Questions on a Nanobody Facing a WYL Domain

The binder covers a patch of the target where three kinds of surface meet. One is the face of a helix near the end of the chain, where greasy side chains sit beside acidic and basic ones. Next to it are strand residues, both greasy and basic, and around these run loops rich in glycine. The target is a WYL domain-containing protein from Methylobacteriaceae; such domains are common in bacterial transcription regulators. The binder is a nanobody, which reaches its target mainly through three loops, CDR1, CDR2 and CDR3. All structures and outcomes here are computed from models of the interface; none is measured in an experiment.

Target sequence: MGFRRFHPGDGPSSRSRRAPAPASDGGVRSVWRTLPLEGRFEVVYEDARGAWTTRTLDARELRLGPGRTLLGGIDRAHGLYRGLRADRIRRLTEPASGTRIETGILDWLLVHAEAQRKARSARIPRRAA
Starting binder sequence: QVQLQESGGGLVQAGGSLRLSCAASGRLPRGYSIGWFRQAPGKEREFVAAVQRLFGITYNADSVKGRFTISRDNAKNTVSLQMNSLKPEDTAVYYCAAARILATTVGQYDYWGQGTQVTVSS

Predicted structure:
Amino acid sequence: MGFRRFHPGDGPSSRSRRAPAPASDGGVRSVWRTLPLEGRFEVVYEDARGAWTTRTLDARELRLGPGRTLLGGIDRAHGLYRGLRADRIRRLTEPASGTRIETGILDWLLVHAEAQRKARSARIPRRAA
Amino acid sequence: QVQLQESGGGLVQAGGSLRLSCAASGRLPRGYSIGWFRQAPGKEREFVAAVQRLFGITYNADSVKGRFTISRDNAKNTVSLQMNSLKPEDTAVYYCAAARILATTVGQYDYWGQGTQVTVSS
């Protein structure tokens, strides 16, 4: 299985929303959701050919599609945006905290994004019941 | 072990409503998604709805969009499917299932419940 890069305007038929795009089966339109996720991560990534590379990614988001999740951000080595398949990340390190994760990486990323969202929301006072 | 238990099935007249619940064991990692599938007699199991438990992001099958609402209750570690405006063609065994990712196909789900019967009479 190969790593696939997302591009703006990807897909030769950029159809409007008049009809659901033919997604995979099941009558579900292929719709991506974006979650903010910030942080600098060192990522050990295994591509489709089995080669392991190490990258430093300035993460911006998680992109959730049916059956796949991408960690999106700027690859520091080249300054280019990359969407890395979370299921191909073999190690994730956050240098600022020293955190190093080798299993459960997708769950960690989701929990991390949730914590960041909650921290942003906590700046708006809420009256407790 | 991860366990999923459906509840809330039953018999209802067309136009009525039911609420199904899926209790997930506490050992299921928080980032897992819960989905509902159904299998009518003589048919293959089909996707109904799914929710990513941490963020509440949902997908619904076109056939139930606007009628069914999937929701989560993190305090009770449950996911519910509110089914409104039920039709006889909604008659099926309904299964909850859990996956590492927000997913819409049977093969993407790691854990399955036993199923609960929903019967919608004319």

Residues are numbered sequentially along each chain. In the starting model, the binder's CDR1 faces the helix around target Asp107 and Glu114. CDR2 lies across the helix and the strands, and CDR3 meets the loop at target Gly67. Each step below alters the running best, which at first is the starting design.

1. Q: The substitution is Leu102 to Phe, in CDR3. Leu102 forms a backbone-to-backbone hydrogen bond with target Gly67. What does a larger, aromatic side chain do here?
A: Predicted binding is about the same, and the running best stays as it is. Phe102 keeps the bond to Gly67, while the binder's Tyr59 loses a side-chain hydrogen bond to the backbone of target Val31. Probably the side chain matters little because the key contact is made by the backbone.

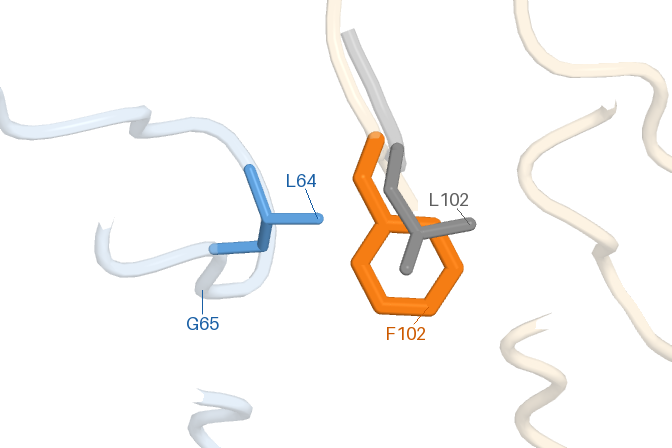
Leu102 to Phe near target Leu64 and Gly65, with the old side chain gray, the new one orange and the target's residues blue. Here and below, any dashes link polar atoms that lie close in one sampled model; a bond that most other predictions lack is treated as absent in the text.

2. Q: Two substitutions come together: Gly31 to Phe in CDR1 and Gln108 to Glu in CDR3. The backbone of Gly31 hydrogen-bonds to target Asp107, and Gln108 only grazes target Gly67. Can the binder accept both?
A: The pair is predicted to destabilize the complex, so it is not kept. The binder settles in a different pose, with Phe31 making no steady contact and Glu108 resting against target Leu80. A bulky ring in place of glycine may not fit close to the helix, but the two effects are not separated.

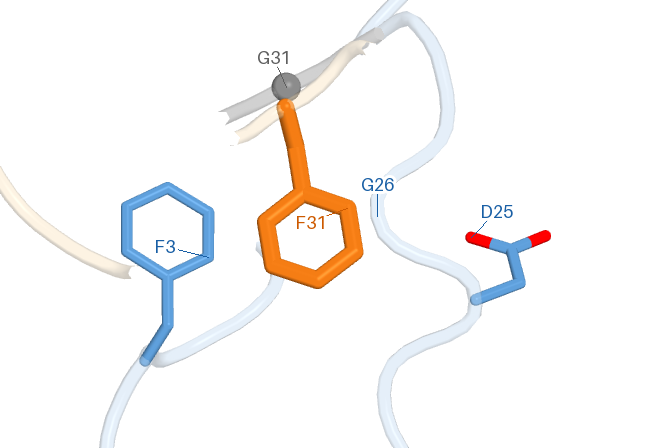
Gly31 to Phe, with the old binder laid onto the new pose, near target Phe3, Asp25 and Gly26.

3. Q: Tyr59 in CDR2 becomes Thr, and Ile101 in CDR3 becomes Trp. The side chain of Tyr59 hydrogen-bonds to the backbone of target Val31 and Leu64 and packs on Val31, Gly65 and Pro66. Ile101 packs on target Gly67 and Leu106. Does moving the bulk from one loop to the other work?
A: It is expected to hurt badly, and the running best is unchanged. The model gives no reliable placement, so new contacts cannot be described. Thr59 has no ring to cover the surface that Tyr59 covers, which may contribute, though Trp101 could be equally to blame.

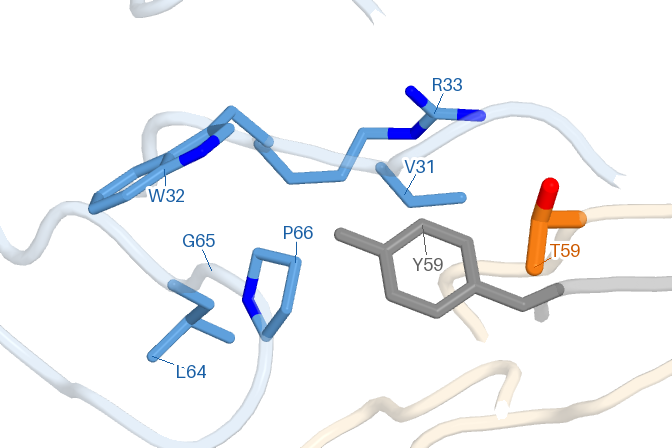
Tyr59 to Thr, beside target Val31, Trp32, Arg33, Leu64, Gly65 and Pro66.

4. Q: Leu54 in CDR2 becomes Ile, and Arg100 in CDR3 becomes Lys. Leu54 packs on target Leu110 and Val111, while Arg100 hardly reaches target Leu106. Do two such conservative substitutions matter?
A: Predicted binding is stronger, and the pair enters the running best. Ile54 keeps its contacts and adds target Glu114, Lys100 still hardly reaches Leu106, and the binder's Arg30 no longer sits close to the like-charged target Lys118. These shifts are small and do not show which substitution deserves the credit.

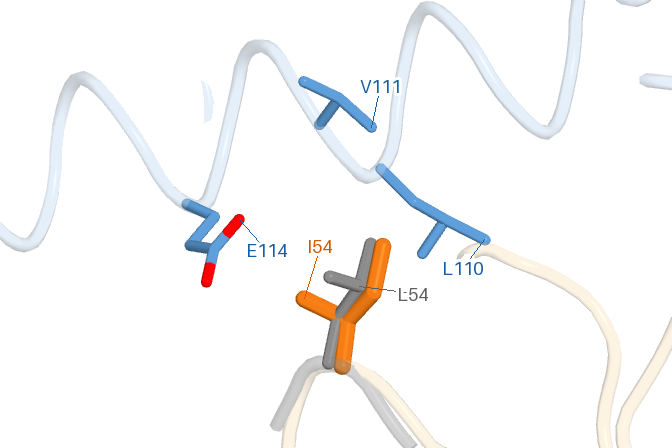
Leu54 to Ile, against target Leu110, Val111 and Glu114.

5. Q: Tyr59 becomes Trp, alone. Tyr59 now hydrogen-bonds through its side chain to the backbone of target Val31 and packs on Val31, Gly65 and Pro66. Is one aromatic residue as good as another?
A: Here, yes: the prediction barely moves, and Tyr59 stays in the running best. Trp59 keeps the hydrogen bond and the packing on Gly65 and Pro66, but not the packing on Val31. Both side chains are broad and aromatic, which probably lets either cover this surface.

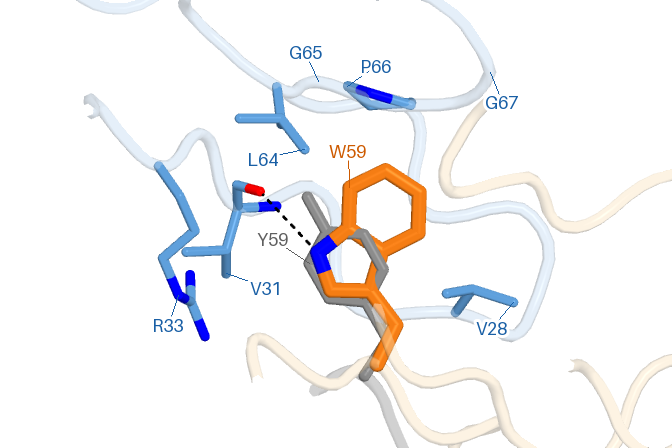
Tyr59 to Trp, near target Val28, Val31, Arg33, Leu64, Gly65, Pro66 and Gly67.

6. Q: Ile54 returns to Leu, and Leu102 becomes Phe. Ile54 packs on target Leu110, Val111 and Glu114, and Leu102 keeps its backbone bond with target Gly67. What follows?
A: No real change is predicted, and the running best stands. Leu54 gives up Glu114 but holds Leu110 and Val111, and Phe102 keeps the backbone bond. Elsewhere, Arg30 again sits near target Lys118, and Tyr59 stops packing on Gly65. Leu and Ile are alike in size and greasiness, which may explain the tolerance at 54.

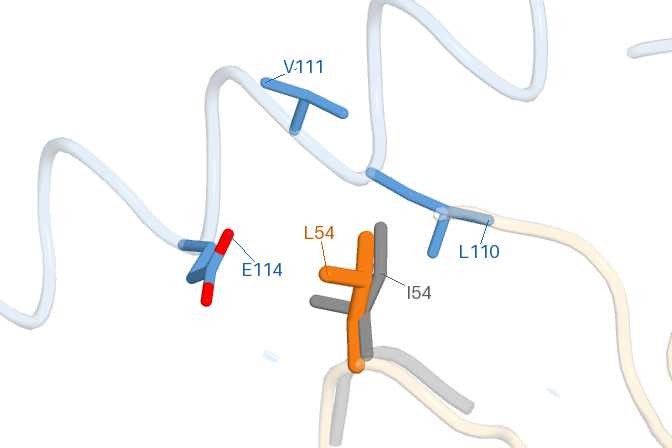
Ile54 to Leu, with target Leu110, Val111 and Glu114.

7. Q: Ile57, in CDR2, becomes Ser. Ile57 packs on target Arg33 and Leu35. Can a small polar residue stand in?
A: Predicted binding is much weaker, and Ile57 stays. The model finds no dependable pose, so Ser57 has no contacts to report. Ser is probably too small and too polar to replace the greasy packing on the strand.

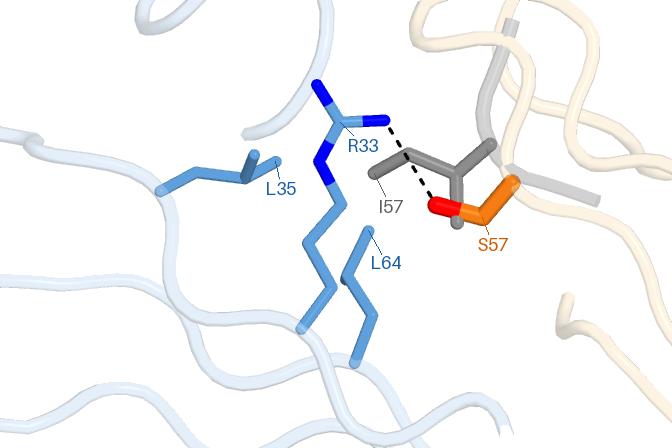
Ile57 to Ser, facing target Arg33, Leu35 and Leu64.

8. Q: Tyr59 becomes Lys, alone. Tyr59 bonds to the backbone of target Val31 and packs on Val31, Gly65 and Pro66. Will a long, charged chain do the same work?
A: This substitution is predicted to destabilize the complex severely, and it is dropped. Again no trustworthy pose emerges. Lys is long enough, but it has no ring and carries a charge, a likely poor match for Val31 and Pro66.

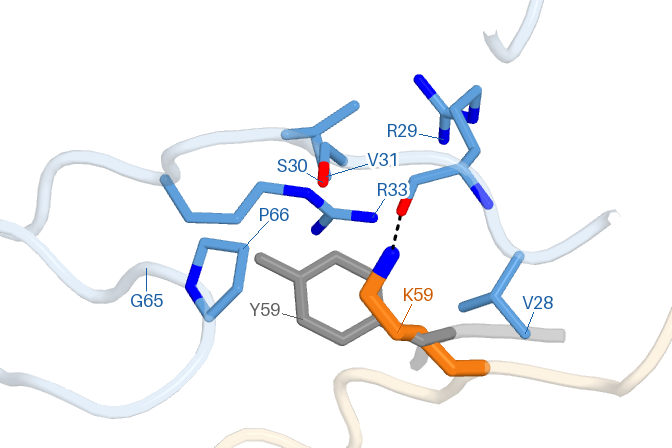
Tyr59 to Lys, near target Val28, Arg29, Ser30, Val31, Arg33, Gly65 and Pro66.

9. Q: Ile57 becomes Trp, and Tyr59 becomes Phe. Ile57 packs on target Arg33 and Leu35; Tyr59 has its bond to the backbone of Val31 and its packing on Val31, Gly65 and Pro66. Does more aromatic surface pay off?
A: The pair is expected to hurt, and the running best holds. Trp57 spreads over target Phe6, Arg33, Leu35 and Leu64, but Phe59 touches only Val31. Phe has no hydroxyl group, so losing the hydrogen bond is natural. Whether position 57 or 59 causes the decline stays open.

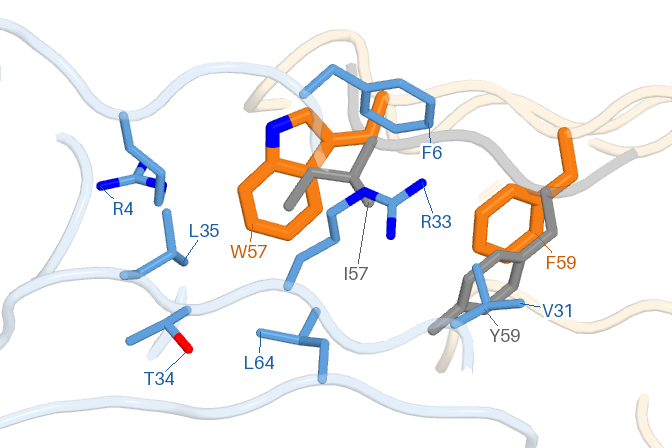
Tyr59 to Phe and Ile57 to Trp, among target Arg4, Phe6, Val31, Arg33, Thr34, Leu35 and Leu64.

10. Q: Tyr32 in CDR1 becomes Arg, and Thr104 in CDR3 becomes Ile. Tyr32 only brushes target Asp107, and Thr104 packs on target Val28. Could a positive charge near Asp107 and a greasier CDR3 help?
A: Predicted binding is weaker, and neither is kept. Arg32 still only brushes Asp107, with no salt bridge. Ile104 leaves Val28 for Pro66, and the binder's Ile57 loses its packing on target Leu35. The contacts do not say which substitution does the harm.

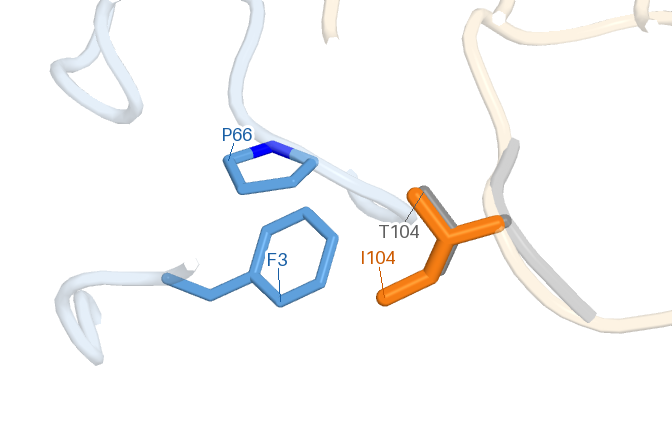
Thr104 to Ile, with the old binder laid onto the new pose, near target Phe3 and Pro66.

11. Q: Ile101, in CDR3, becomes Thr. Ile101 packs on target Gly67. Is a polar side chain of modest size welcome here?
A: It is predicted to stabilize the complex, and Thr101 joins the running best. It still packs on Gly67 and gains a hydrogen bond to target Thr69, although Ile57 loses its packing on Leu35. The new bond, which Ile cannot make with its side chain, is the likely reason.

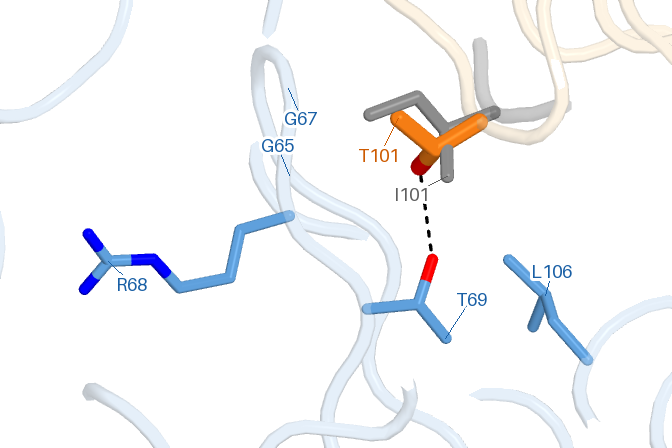
Ile101 to Thr, by target Gly65, Gly67, Arg68, Thr69 and Leu106.

12. Q: Ile54 becomes Leu, and Tyr59 becomes Trp. Ile54 packs on target Leu110, Val111 and Glu114; Tyr59 bonds to the backbone of Val31 and packs on Val31, Gly65 and Pro66. What do they do together, now that Thr101 is in place?
A: Together they are expected to help, and both are carried forward. Leu54 keeps all three contacts. Trp59 gives up Val31 and its hydrogen bond, but packs on Ser30, Gly65 and Pro66. The wide Trp ring may suit this loop, though the pair's gain cannot be assigned to either residue.

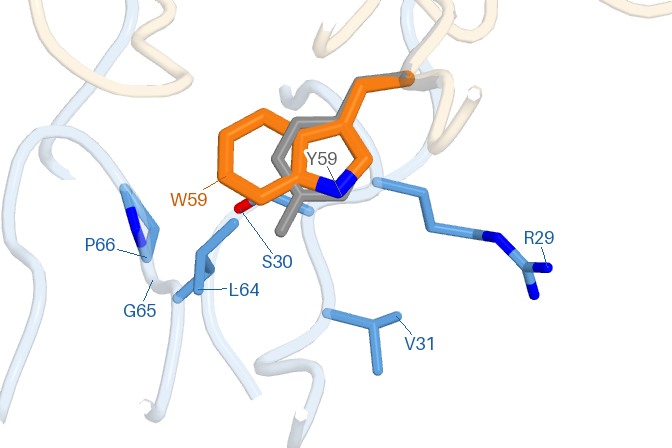
Tyr59 to Trp, with the old binder laid onto the new pose, near target Arg29, Ser30, Val31, Leu64, Gly65 and Pro66.

13. Q: Phe55 in CDR2 becomes Val, and Trp59 returns to Tyr. Phe55 packs on target Leu35, Ala113, Glu114 and Arg117; Trp59 packs on Ser30, Gly65 and Pro66. Can CDR2 spare this much aromatic surface?
A: Apparently not: predicted binding is far weaker, and the running best stays. No convincing pose is found. Tyr59 is workable in earlier steps, so the smaller, ringless Val55 is the likelier culprit, though this pair does not prove it.

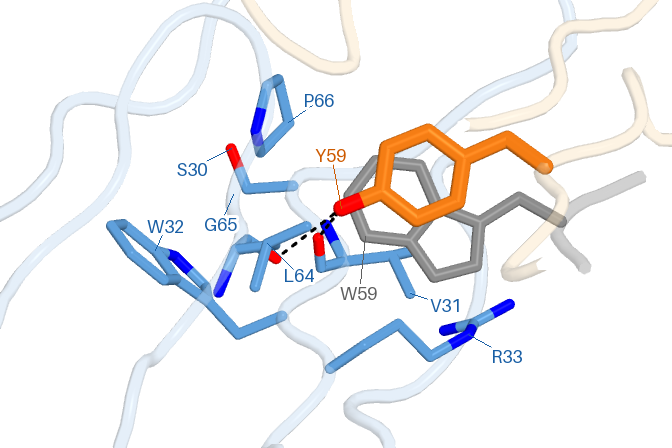
Trp59 to Tyr, near target Ser30, Val31, Trp32, Arg33, Leu64, Gly65 and Pro66.

14. Q: In CDR1, Pro29 becomes Asn and Arg30 becomes Phe. Pro29 packs on target Asp107. Arg30 forms a salt bridge with target Glu114 and a backbone hydrogen bond to Asp107, but lies near the like-charged Lys118. Is the charge worth keeping?
A: Losing both residues is predicted to be very damaging, and neither substitution is kept. The model offers no firm pose. Phe30 has no charge to pair with Glu114, a plausible cause, but the part played by Asn29 is unknown.

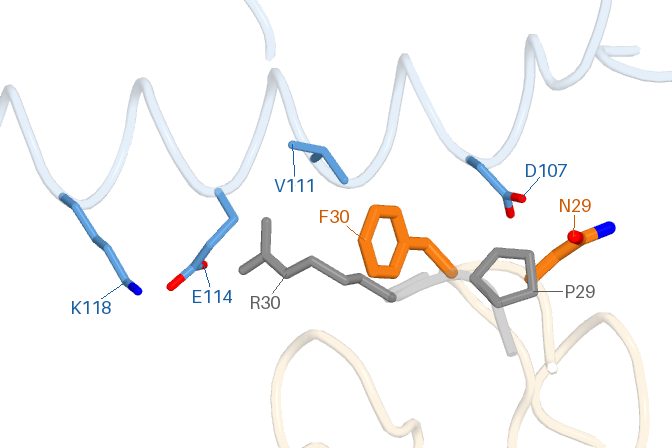
Arg30 to Phe and Pro29 to Asn, facing target Asp107, Val111, Glu114 and Lys118.

15. Q: Leu54 becomes Ile, and Thr101 becomes Trp. Leu54 packs on target Leu110, Val111 and Glu114; Thr101 packs on Gly67 and hydrogen-bonds to Thr69. Does a large ring in CDR3 gain more than it costs?
A: The prediction falls sharply, and the running best is kept. Ile54 holds the same contacts. Trp101 packs on target Gly67, Arg68, Thr69, Ala86, Asp87 and Leu106, yet loses the hydrogen bond, and the binder shifts. Trp may be too bulky for this spot, so touching more residues does not guarantee a better prediction.

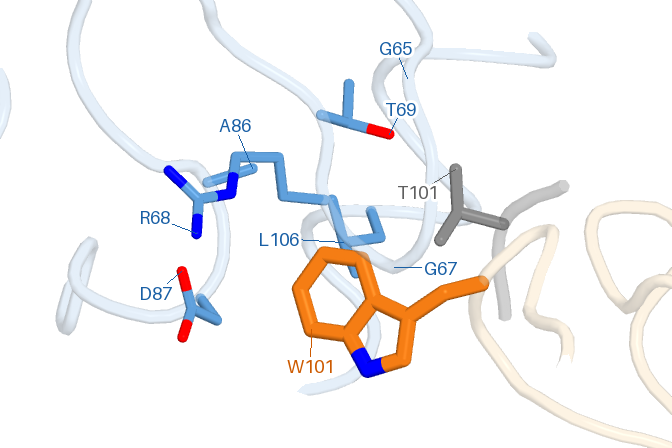
Thr101 to Trp, among target Gly65, Gly67, Arg68, Thr69, Ala86, Asp87 and Leu106.

16. Q: Leu28 in CDR1 becomes Ile, and Trp59 returns to Tyr. Leu28 has no steady contact with the target; Trp59 packs on Ser30, Gly65 and Pro66. Is the older aromatic residue just as good in this setting?
A: Predicted binding is weaker, so Trp59 and Leu28 remain. Tyr59 regains its bond to the backbone of Val31 and packs on Val31 and Pro66. However, Arg30 loses its backbone bond to Asp107, and Thr101 loses its bond to Thr69. Those losses fit the decline, but the two substitutions are not separated.

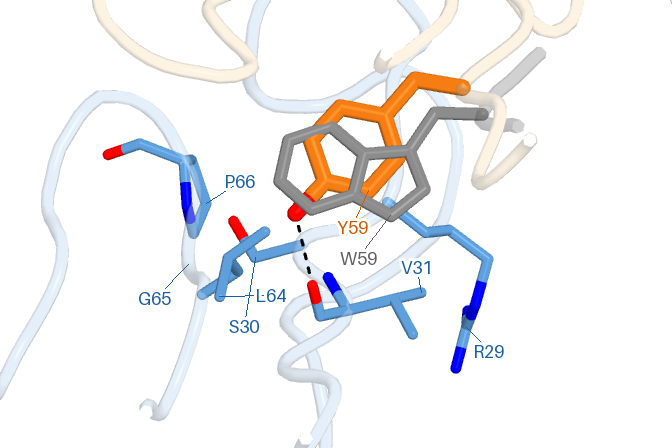
Trp59 to Tyr, by target Arg29, Ser30, Val31, Leu64, Gly65 and Pro66.

17. Q: Thr101 returns to Ile, alone. Thr101 packs on target Gly67 and hydrogen-bonds to Thr69. Does the polar group still matter?
A: It seems to: the reversal is predicted to destabilize the complex, and Thr101 stays. Ile101 still packs on Gly67 but has no bond to Thr69, and neighboring Leu102 loses its backbone bond with Gly67. The missing hydrogen bonds are the probable reason.

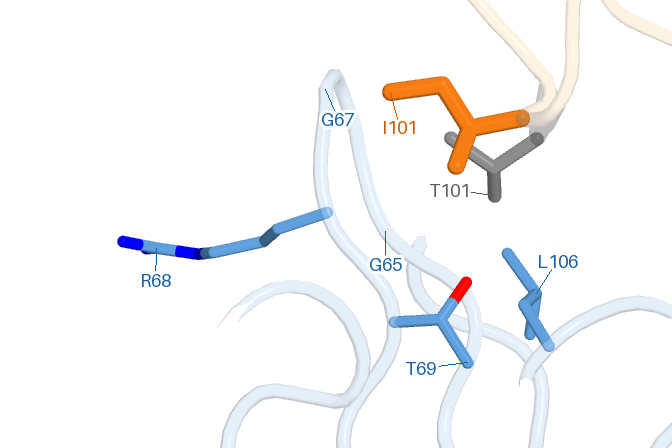
Thr101 to Ile, near target Gly65, Gly67, Arg68, Thr69 and Leu106.

The overall best is the design reached at step 12. It differs from the start by Tyr59 to Trp, Arg100 to Lys and Ile101 to Thr, with Leu54 back in its original form. Its predicted binding is far stronger than that of the starting design.

Final binder sequence: QVQLQESGGGLVQAGGSLRLSCAASGRLPRGYSIGWFRQAPGKEREFVAAVQRLFGITWNADSVKGRFTISRDNAKNTVSLQMNSLKPEDTAVYYCAAAKTLATTVGQYDYWGQGTQVTVSS

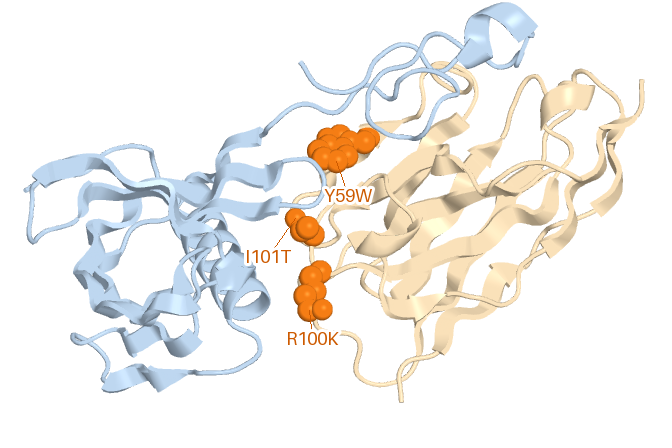
The whole final complex, with the target pale blue, the binder pale orange and the side chains that differ from the start as orange spheres.

What does this target want from a binder? The predictions favor a greasy CDR2. Position 54 takes Leu or Ile against target Leu110 and Val111. Position 57 needs a greasy residue by Arg33, since Ser fares very badly, and Phe55 looks important, though it is tested only in a pair. Position 59 calls for a broad aromatic residue over Gly65 and Pro66: Tyr works, Trp appears to do better beside Thr101, and Lys is to be avoided. At 101, a modest polar residue, Thr, is favored for its bond to Thr69; Ile is weaker, and Trp fails in both pairs that include it. Position 102 contributes through its backbone and accepts Leu or Phe. In CDR1, the predictions favor keeping Pro29, the positive charge of Arg30 facing Glu114, and the small Gly31 near Asp107, with the doubt that each is tested only alongside another substitution.